Target, a PRELI/MSF1 domain-containing protein from Acari: MKIWTSEHVFSHPWEKVVTATWRKYPNPLNPAVVGIDVVDRNVANGTLKSQRLISTEWGMPHWACSILGGDKVSYAVEHSEVDARRKCMTLVSKNISFSNEVSIEEKLTYLPHPNKPDATLLKQEAIITVHGIPLSSYFESFISSTISSNAQKGRQALEFVINRMGGNSLEEELHHQVI

Starting minibinder, 94 residues: GLKKRIEKAVEIVAKEMFSRFQKLLEKNAPVSDYFKMAEDFLNKIDSDYDKAKSEDEKEIYRVLKDFVIKLFKVLFVVLQHHRLAQGELEQLKN

In silico complex, binder last:
């Protein structure tokens, strides 16, 4: 088991960063993601709770399906909570597919920065466990390094969304989304 | 002994698979290249098993095959994570 943690500061208000996370997935050009389905959603005590199923179709050849013991579709789950009163958003995700061999559980927490006005603190953590193979600690360290690199990409993607929001009126944003 | 031979063989295969996997990640290779990588390792192991002349050698290749299958499952979860992050960033930059 390996635990990875990281923090990042966005120089943007919490509400803007949260809104940007909802717009971060604008388009189906990522061939690895086939669908994102909201499987549960409710509001309790001013908190919006959502469950999402992320499915990825790999186009596996027949030999791979037989040997890997799985469907041609990989699944992950995401649980999100948005509390507008406390200004806290959390996202927790975990792979379902191949969970007997590896578990990657990630948590993201977005809060107003405690000491910087008009800034947002992102806390990230991952718990990585490789099961039942030799060299598991070596692979856990590799996975941690990959997660760190992917976190930097995700932060850059969010900055691009925020910067497009900052210059646009509501009508301009709707026009871009339609056209 | 046999146990030490197995441990050494596993380490060699792990390093080779990891090196090829990293190169594929760095060039954002299509998913089919990762399947070709796994197929190459499995075909080599099957061929070596068929040529093996002792039960000790056959046991080494049985253990290697099991290891390669399990490692490929692990690497595929990593590939899913990487491609989601990389594809997302590339879309938004364009």
């Amino acid at each position: 088991m390996k635990i990875w943690t990281s923090e990042h500061v966005f120089s943007h208000p919490w509400e803007k960063v949260v809104t940007a996370t909802w717009r971060k997935y604008p388009n189906p050009l990522n061939p690895a993601v086939v669908g994102i389905d909201v499987v549960d959603r409710n509001v309790a005590n001013g908190t919006l709770k959502s469950q999402r199923l992320i499915s990825t179709e790999w186009g596996m050849p027949h030999w791979a399906c037989s040997i890997l013991g799985g469907d041609k579709v990989s699944y992950a789950v995401e649980h999100s909570e948005v509390d507008a009163r406390r200004k806290c958003m959390t996202l927790v995700s975990k792979n379902i597919s191949f969970s007997n061999e590896v578990s990657i559980e990630e948590k993201l927490t977005y809060l107003p920065h405690p000491n910087k006005p008009d800034a947002t603190l992102l806390k990230q953590e991952a718990i990585i466990t490789v099961h039942g193979i030799p060299l598991s600690s070596y692979f856990e360290s590799f996975i941690s390094s990959t997660i760190s690199s992917n976190a930097q990409k995700g932060r850059q993607a969010l900055e691009f969304v925020i910067n497009r929001m900052g210059g646009n009126s509501l009508e301009e944003e709707l026009h871009h989304q339609v056209i | 002994g046999l146990k030490k031979r197995i441990e050494k063989a596993v380490e060699i295969v792990a390093k080779e698979m990891f090196s090829r996997f990293q190169k594929l990640l760095e060039k954002n290779a299509p998913v089919s290249d990762y399947f070709k990588m796994a197929e190459d390792f499995l075909n080599k192991i099957d061929s070596d098993y068929d040529k093996a002349k002792s039960e000790d050698e056959k046991e080494i290749y049985r253990v290697l095959k099991d290891f390669v299958i399990k490692l490929f499952k692990v690497l595929f979860v990593v590939l899913q994570h990487h491609r989601l992050a990389q594809g997302e960033l590339e879309q938004l930059k364009n």

The site spans helices, strands and loops of the target. Target Trp58, Met60, Trp63 and Leu68 form one hydrophobic patch, and Ile133, Pro134, Tyr138, Phe139 and Phe142 another. Binder helix 2 meets the first and helix 1 the second. Helix 3 touches both, then runs past the target's polar Glu106, Asn150 and Lys153 toward Phe160.

All structures here are modeled, so every effect on binding is a prediction rather than a measurement. Each mutant is made from, and compared with, the parent sequence, meaning the best design up to that point.

The first mutant, p.Leu92Ala, alters a leucine near the binder's C terminus that rests on target Ala157, Phe160 and Val161. With this substitution in the binder, predicted affinity rises. Alanine keeps the contact with target Ala157, and its backbone hydrogen-bonds to target Arg164, while binder His82 gains a hydrogen bond to target Lys153. A smaller side chain may let the end of helix 3 settle more favorably. This mutant becomes the parent sequence.

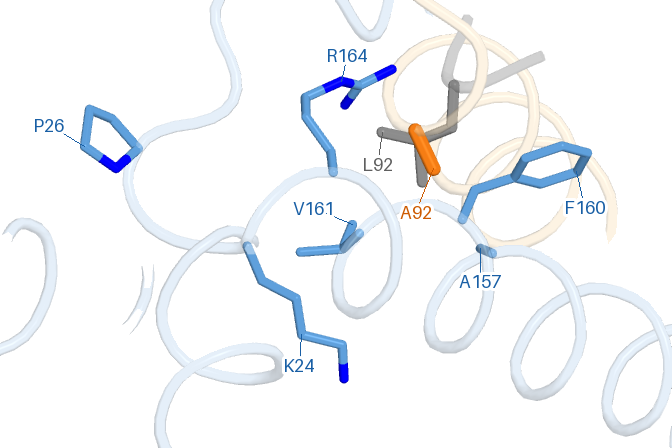
Binder p.Leu92Ala near target Ala157, Phe160, Val161 and Arg164, with the old side chain gray, the new one orange and target residues blue. Only one of the repeated predictions is pictured each time, with dashes for its possible hydrogen bonds; the description keeps to bonds found in a majority of the models.

In helix 2, p.Phe35Leu replaces a ring that lies against target Trp58, Met60, Pro61 and Ala64. The predicted effect on binding is no appreciable change. Leucine retains only target Met60, which suggests that the ring's wider reach is dispensable. The parent sequence keeps Phe35.

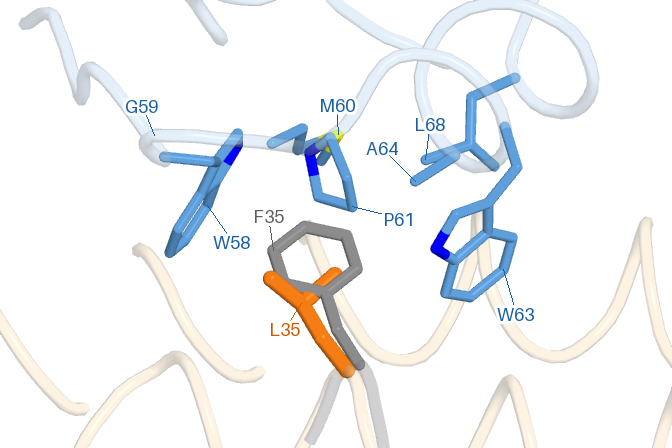
Binder p.Phe35Leu beside target Trp58, Met60, Pro61, Trp63 and Ala64.

The helix 3 substitution p.Lys73Leu replaces a lysine that touches target Leu68 and Phe98 and forms a salt bridge with target Glu101. Carrying it, the binder is expected to bind like the parent sequence. Leucine meets the same residues without the charge pair, so nonpolar packing may make up for the bridge. The substitution is not carried forward.

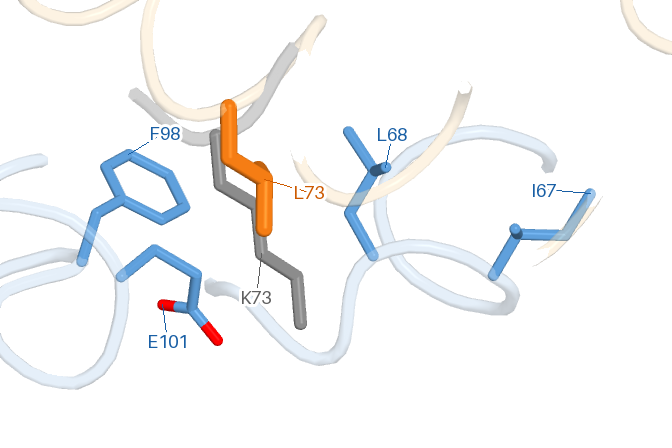
Binder p.Lys73Leu with target Ile67, Leu68, Phe98 and Glu101.

In p.Lys70Arg/p.Val78Lys, both on helix 3, the original lysine contacts target Ile133 and the valine contacts target Ile143 and Thr146. Under this pair, computed affinity goes down. Both new side chains keep those partners, and binder Lys78 adds a hydrogen bond to target Thr146. That bond probably cannot repay the cost of stripping water from a charge in largely nonpolar surroundings, although neither substitution is tested alone. The parent sequence stands.

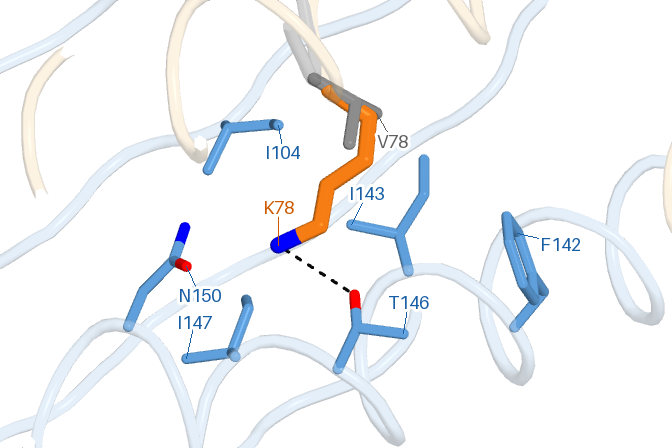
Binder p.Val78Lys among target Phe142, Ile143, Thr146 and Ile147.

Mutant p.Val78Phe places an aromatic ring where the same valine meets target Ile143 and Thr146. When it is introduced, modeled affinity holds. The ring also reaches target Phe142, but binder Phe67 loses target Phe139, among other shifts. The position seems to have room for a larger nonpolar group without net benefit, and binder Val78 stays.

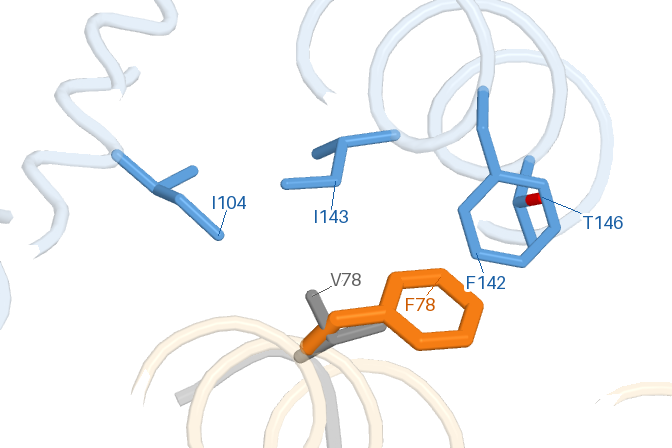
Binder p.Val78Phe with target Ile104, Phe142, Ile143 and Thr146.

The pair p.Phe76Leu/p.Arg83Met changes two helix 3 residues that border target Trp58, with the phenylalanine also touching target Leu68 and the arginine target Ala32. The prediction for binding is a gain. Binder Leu76 now sits against target Trp58 and Phe98, Met83 against target Val34 and Trp58, and binder Leu42 picks up target Trp63. Uncharged aliphatic side chains may fit better around the Trp58 indole, but the credit cannot be divided between them. Both enter the parent sequence.

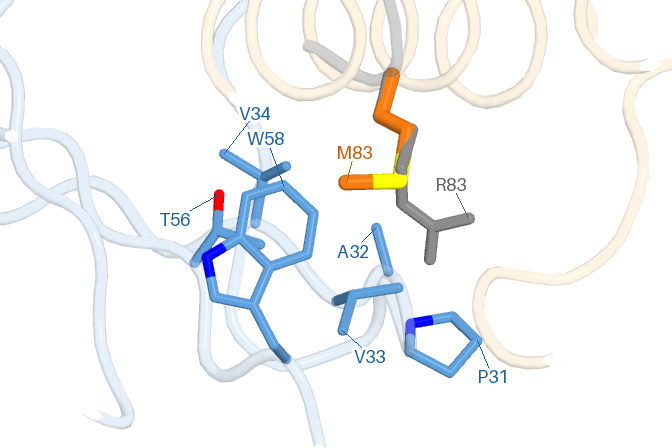
Binder p.Arg83Met near target Ala32, Val33, Val34 and Trp58.

In helix 1, p.Phe18Val replaces a ring facing the target's aromatic cluster of Tyr138, Phe139 and Phe142. With valine there, the binder is predicted to bind better than the parent sequence. Valine touches the same cluster, so the contacts alone do not explain the result. One possibility is that a compact side chain fits among these rings with less crowding. The substitution is carried forward.

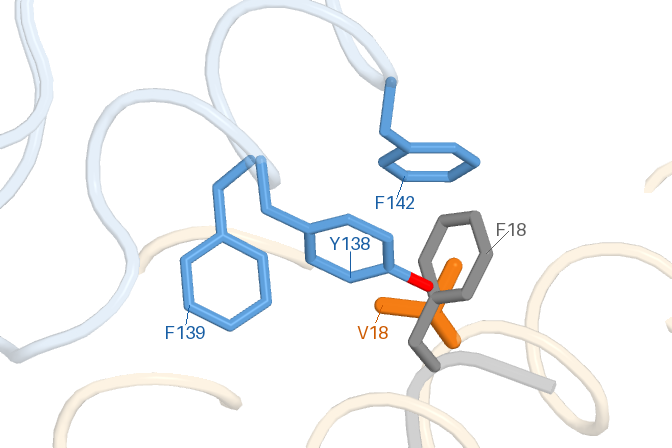
Binder p.Phe18Val facing target Tyr138, Phe139 and Phe142.

Mutant p.His82Phe exchanges the helix 3 histidine that hydrogen-bonds to target Lys153. Under this substitution, predicted affinity holds steady. Phenylalanine cannot make that bond and only grazes target Asn150 and Lys153, suggesting that the bond contributes little. The parent sequence retains His82.

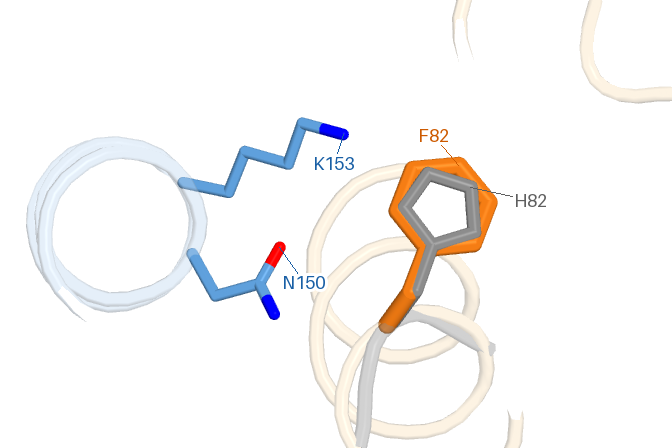
Binder p.His82Phe beside target Asn150 and Lys153.

Near the end of helix 3, p.Gln91Tyr replaces a glutamine in only marginal contact with target Asn27, Pro28, Leu29 and Arg164. With tyrosine in place, computed affinity stays level. The ring lies against the target loop from Asn27 to Leu29, and the backbone of binder Asn94 hydrogen-bonds to target Arg164. Added contact at this edge of the site apparently counts for little, and the substitution is set aside.

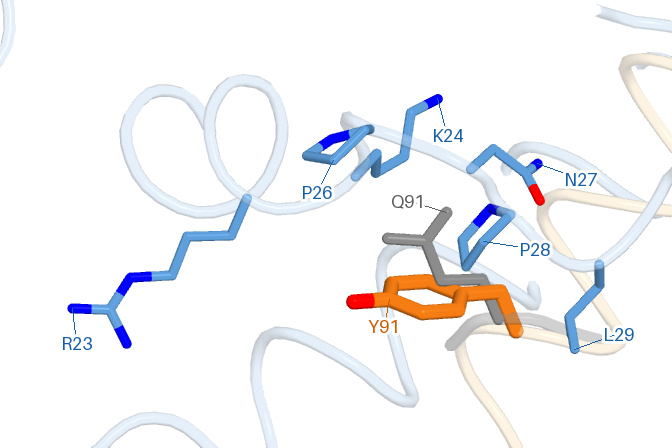
Binder p.Gln91Tyr alongside target Pro26, Asn27, Pro28 and Leu29.

The substitution p.Glu39Ile removes a charge from helix 2, where the glutamate leans on target Trp63. The modeled result is essentially no change in binding. Isoleucine touches the same tryptophan, perhaps offering little beyond what the glutamate's methylene groups already supply. The parent sequence is unchanged.

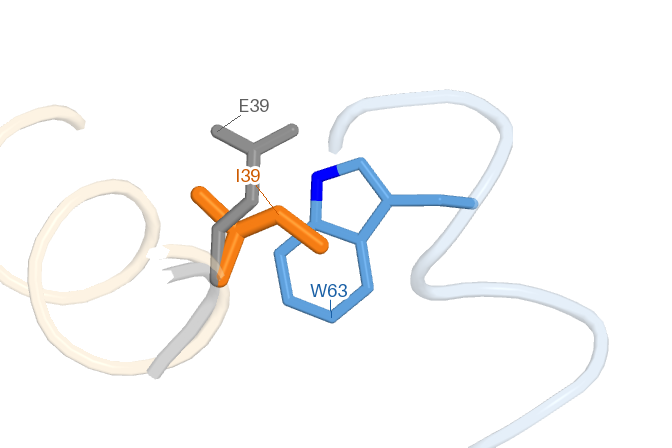
Binder p.Glu39Ile next to target Trp63.

Mutant p.Gln80Met/p.Glu88Ile replaces two polar residues of helix 3. The glutamine touches target Trp58 and hydrogen-bonds to target Thr56 and the Ser74 backbone, while the glutamate forms a salt bridge with target Lys24. Carrying both substitutions, the binder is expected to match the parent sequence. Methionine spreads over target Ile54, Ser55, Thr56, Ser74 and Tyr75, and isoleucine meets target Lys24 and Tyr25. Broader packing may offset the lost polar bonds. Neither substitution is kept.

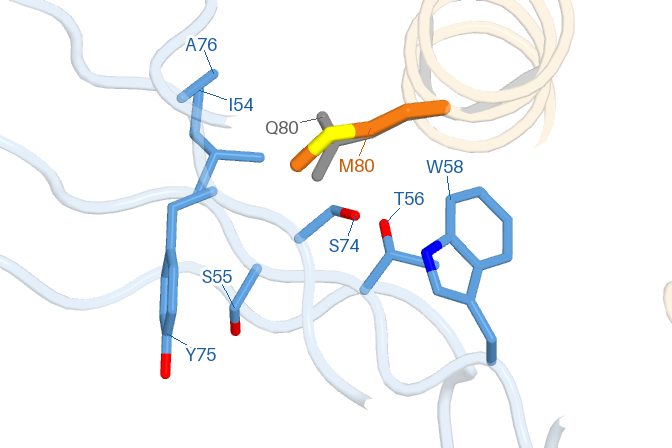
Binder p.Gln80Met with target Ile54, Thr56, Trp58, Ser74 and Tyr75.

In p.Lys70Phe/p.His81Leu, the original lysine rests on target Ile133, and the histidine, also in helix 3, touches target Ile147 and hydrogen-bonds to target Glu106 and Asn150. Under these substitutions, modeled affinity remains about the same. Phenylalanine contacts target Glu101 as well as Ile133. Leucine trades the histidine's partners for target Ile104, which binder Val77 no longer reaches. The hydrogen bonds may be worth little on balance, or the two changes may cancel. The parent sequence stands.

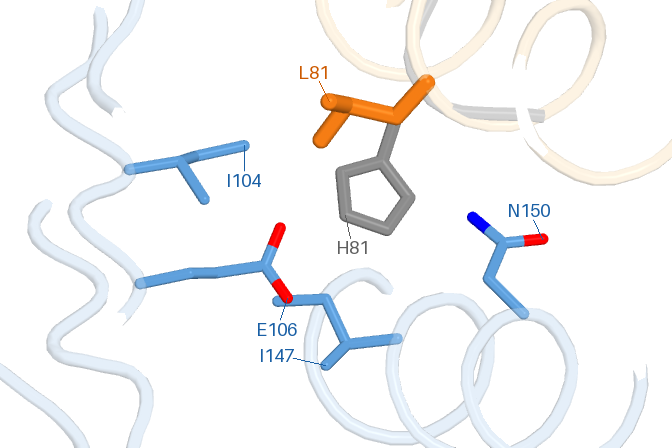
Binder p.His81Leu among target Ile104, Glu106, Ile147 and Asn150.

Mutant p.Glu39Phe returns to the helix 2 glutamate beside target Trp63. When phenylalanine takes its place, predicted affinity holds. That tryptophan is still the only partner. Since glutamate, isoleucine and phenylalanine fare alike, the position is probably partly exposed and undemanding, and binder Glu39 remains.

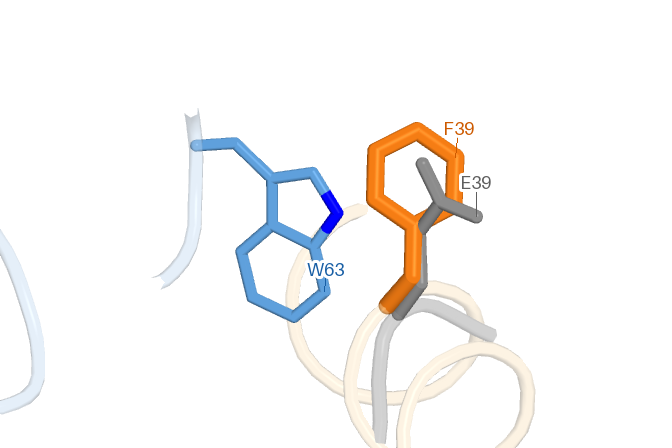
Binder p.Glu39Phe next to target Trp63.

With p.Val78Met, a longer, flexible side chain replaces the valine that contacts target Ile143 and Thr146. The computed outcome is no real change in binding. Like phenylalanine, methionine extends to target Phe142. Taken together, the variants suggest that this position is more sensitive to charge than to size. The parent sequence keeps valine.

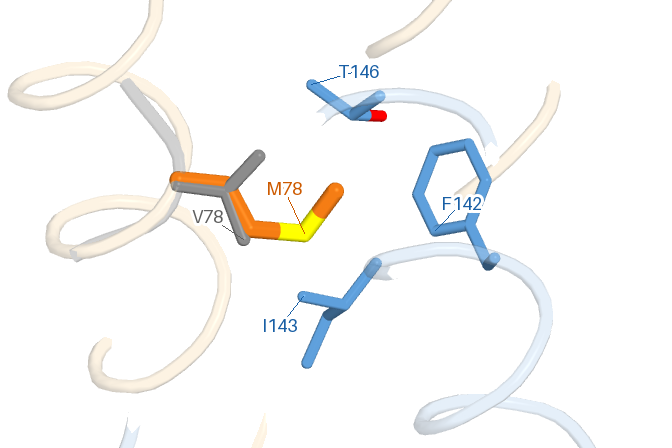
Binder p.Val78Met with target Phe142, Ile143 and Thr146.

The pair p.Val10Ile/p.His81Ser alters a helix 1 valine lying on target Pro134 and the histidine bonded to target Glu106 and Asn150. So modified, the binder is predicted to bind much as the parent sequence does. Isoleucine stays on target Pro134, whereas serine scarcely reaches target Asn150. A second tolerated replacement suggests that the histidine's bonds are not essential, although both replacements come with another substitution. This pair is not retained.

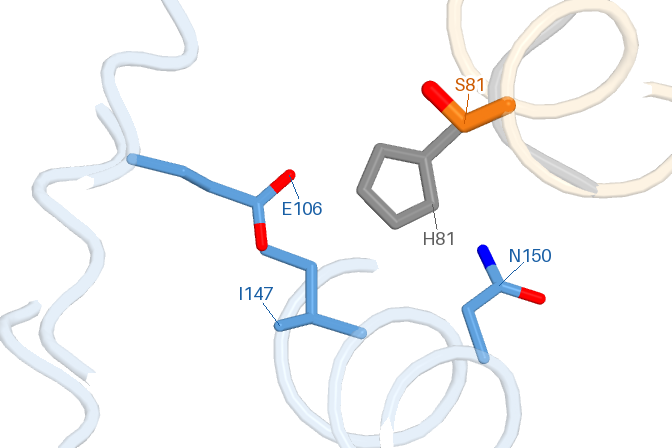
Binder p.His81Ser near target Glu106, Ile147 and Asn150.

Mutant p.Phe67His/p.Glu90Gly changes a helix 3 phenylalanine set against target Ile133, Pro134 and Phe139, along with a glutamate that has no persistent target contact. Under this pair, expected affinity goes down. Histidine keeps only target Pro134 and glycine has no lasting partner, though binder Glu11 gains target Leu135. A more polar ring probably suits this hydrophobic patch less well, and glycine may also destabilize the helix, so either could be responsible. The parent sequence is unchanged.

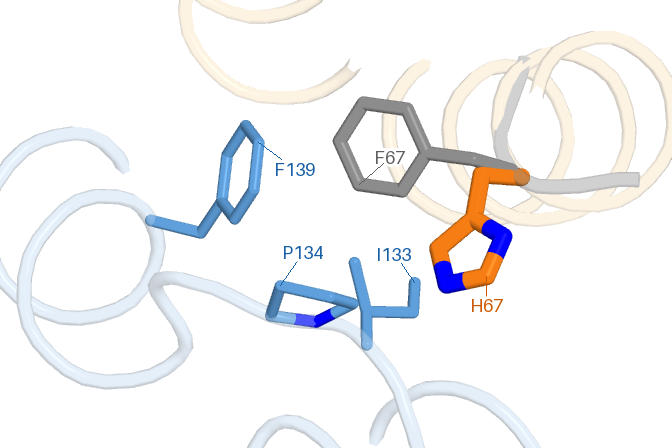
Binder p.Phe67His facing target Ile133, Pro134 and Phe139.

The substitution p.Leu76Met revisits the helix 3 leucine that touches target Trp58 and Phe98. With methionine in the binder, modeled affinity stays where it was. The new side chain keeps both partners and adds target Leu68, so either aliphatic residue appears to fill the space adequately. Binder Leu76 is retained.

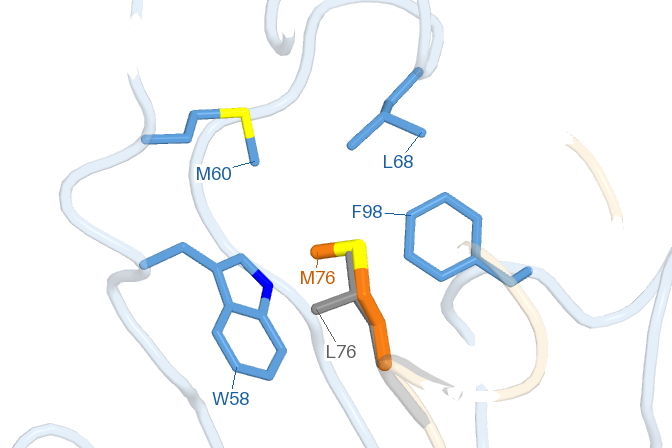
Binder p.Leu76Met among target Trp58, Met60, Leu68 and Phe98.

Mutant p.Phe72Ala shortens a helix 3 side chain that lies on target Leu68. The prediction is for no clear change in binding. Alanine only brushes that leucine, and binder Met83 loses target Val34. The ring seems to add little to the interface, but removing it brings no advantage, and the parent sequence stands.

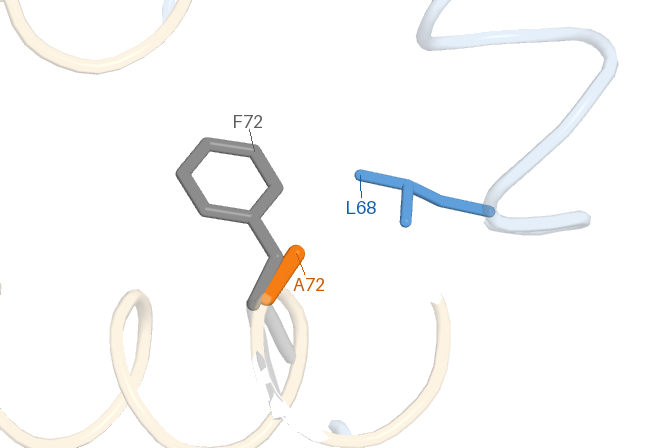
Binder p.Phe72Ala beside target Leu68.

The best design of the series is p.Phe18Val/p.Phe76Leu/p.Arg83Met/p.Leu92Ala. It is predicted to bind far better than the starting minibinder, and its interface is modeled with confidence.

Final sequence: GLKKRIEKAVEIVAKEMVSRFQKLLEKNAPVSDYFKMAEDFLNKIDSDYDKAKSEDEKEIYRVLKDFVIKLFKVLLVVLQHHMLAQGELEQAKN

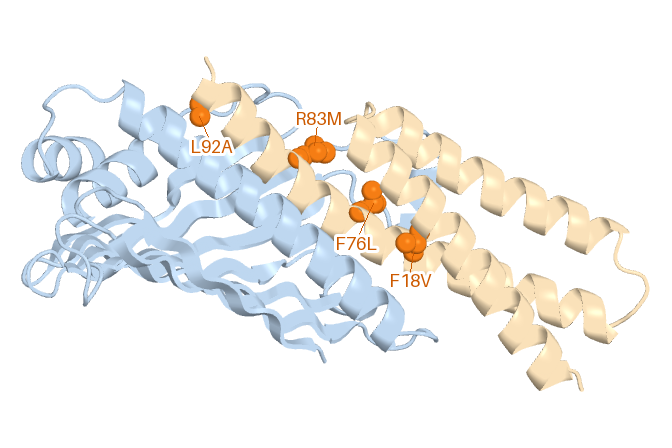
The whole final complex, with the target pale blue, the binder pale orange and the side chains that differ from the start shown as orange spheres.

For this target, the predictions favor a mostly nonpolar binding face built from side chains of modest size. Helix 3 carries most of the interface, with Phe67 and Leu71 on target Phe139, Val74 and Val77 on target Val102, and Val78 on target Ile143 and Thr146. Of these, Leu71, Val74 and Val77 are never varied, so their role rests on contacts alone. The favored choices are valine at binder position 18 against the target's aromatic cluster, leucine at 76 together with methionine at 83 around target Trp58, and alanine at 92 beside target Ala157. Binder position 76 also accepts methionine, and position 78 accepts valine, methionine or phenylalanine.

Binder Lys73, Gln80, His81, His82 and Glu88 supply hydrogen bonds and salt bridges, yet the mutants that replace them leave predicted affinity about the same. Extra hydrophobic bulk at binder positions 39, 78 and 91 likewise brings no computed gain. The changes to avoid, each seen only within a pair, are lysine at binder position 78 with arginine at 70, and histidine at 67 with glycine at 90. By inference, the predictions favor keeping charged and polar groups out of the target's hydrophobic patches, and glycine out of the binder's main helix.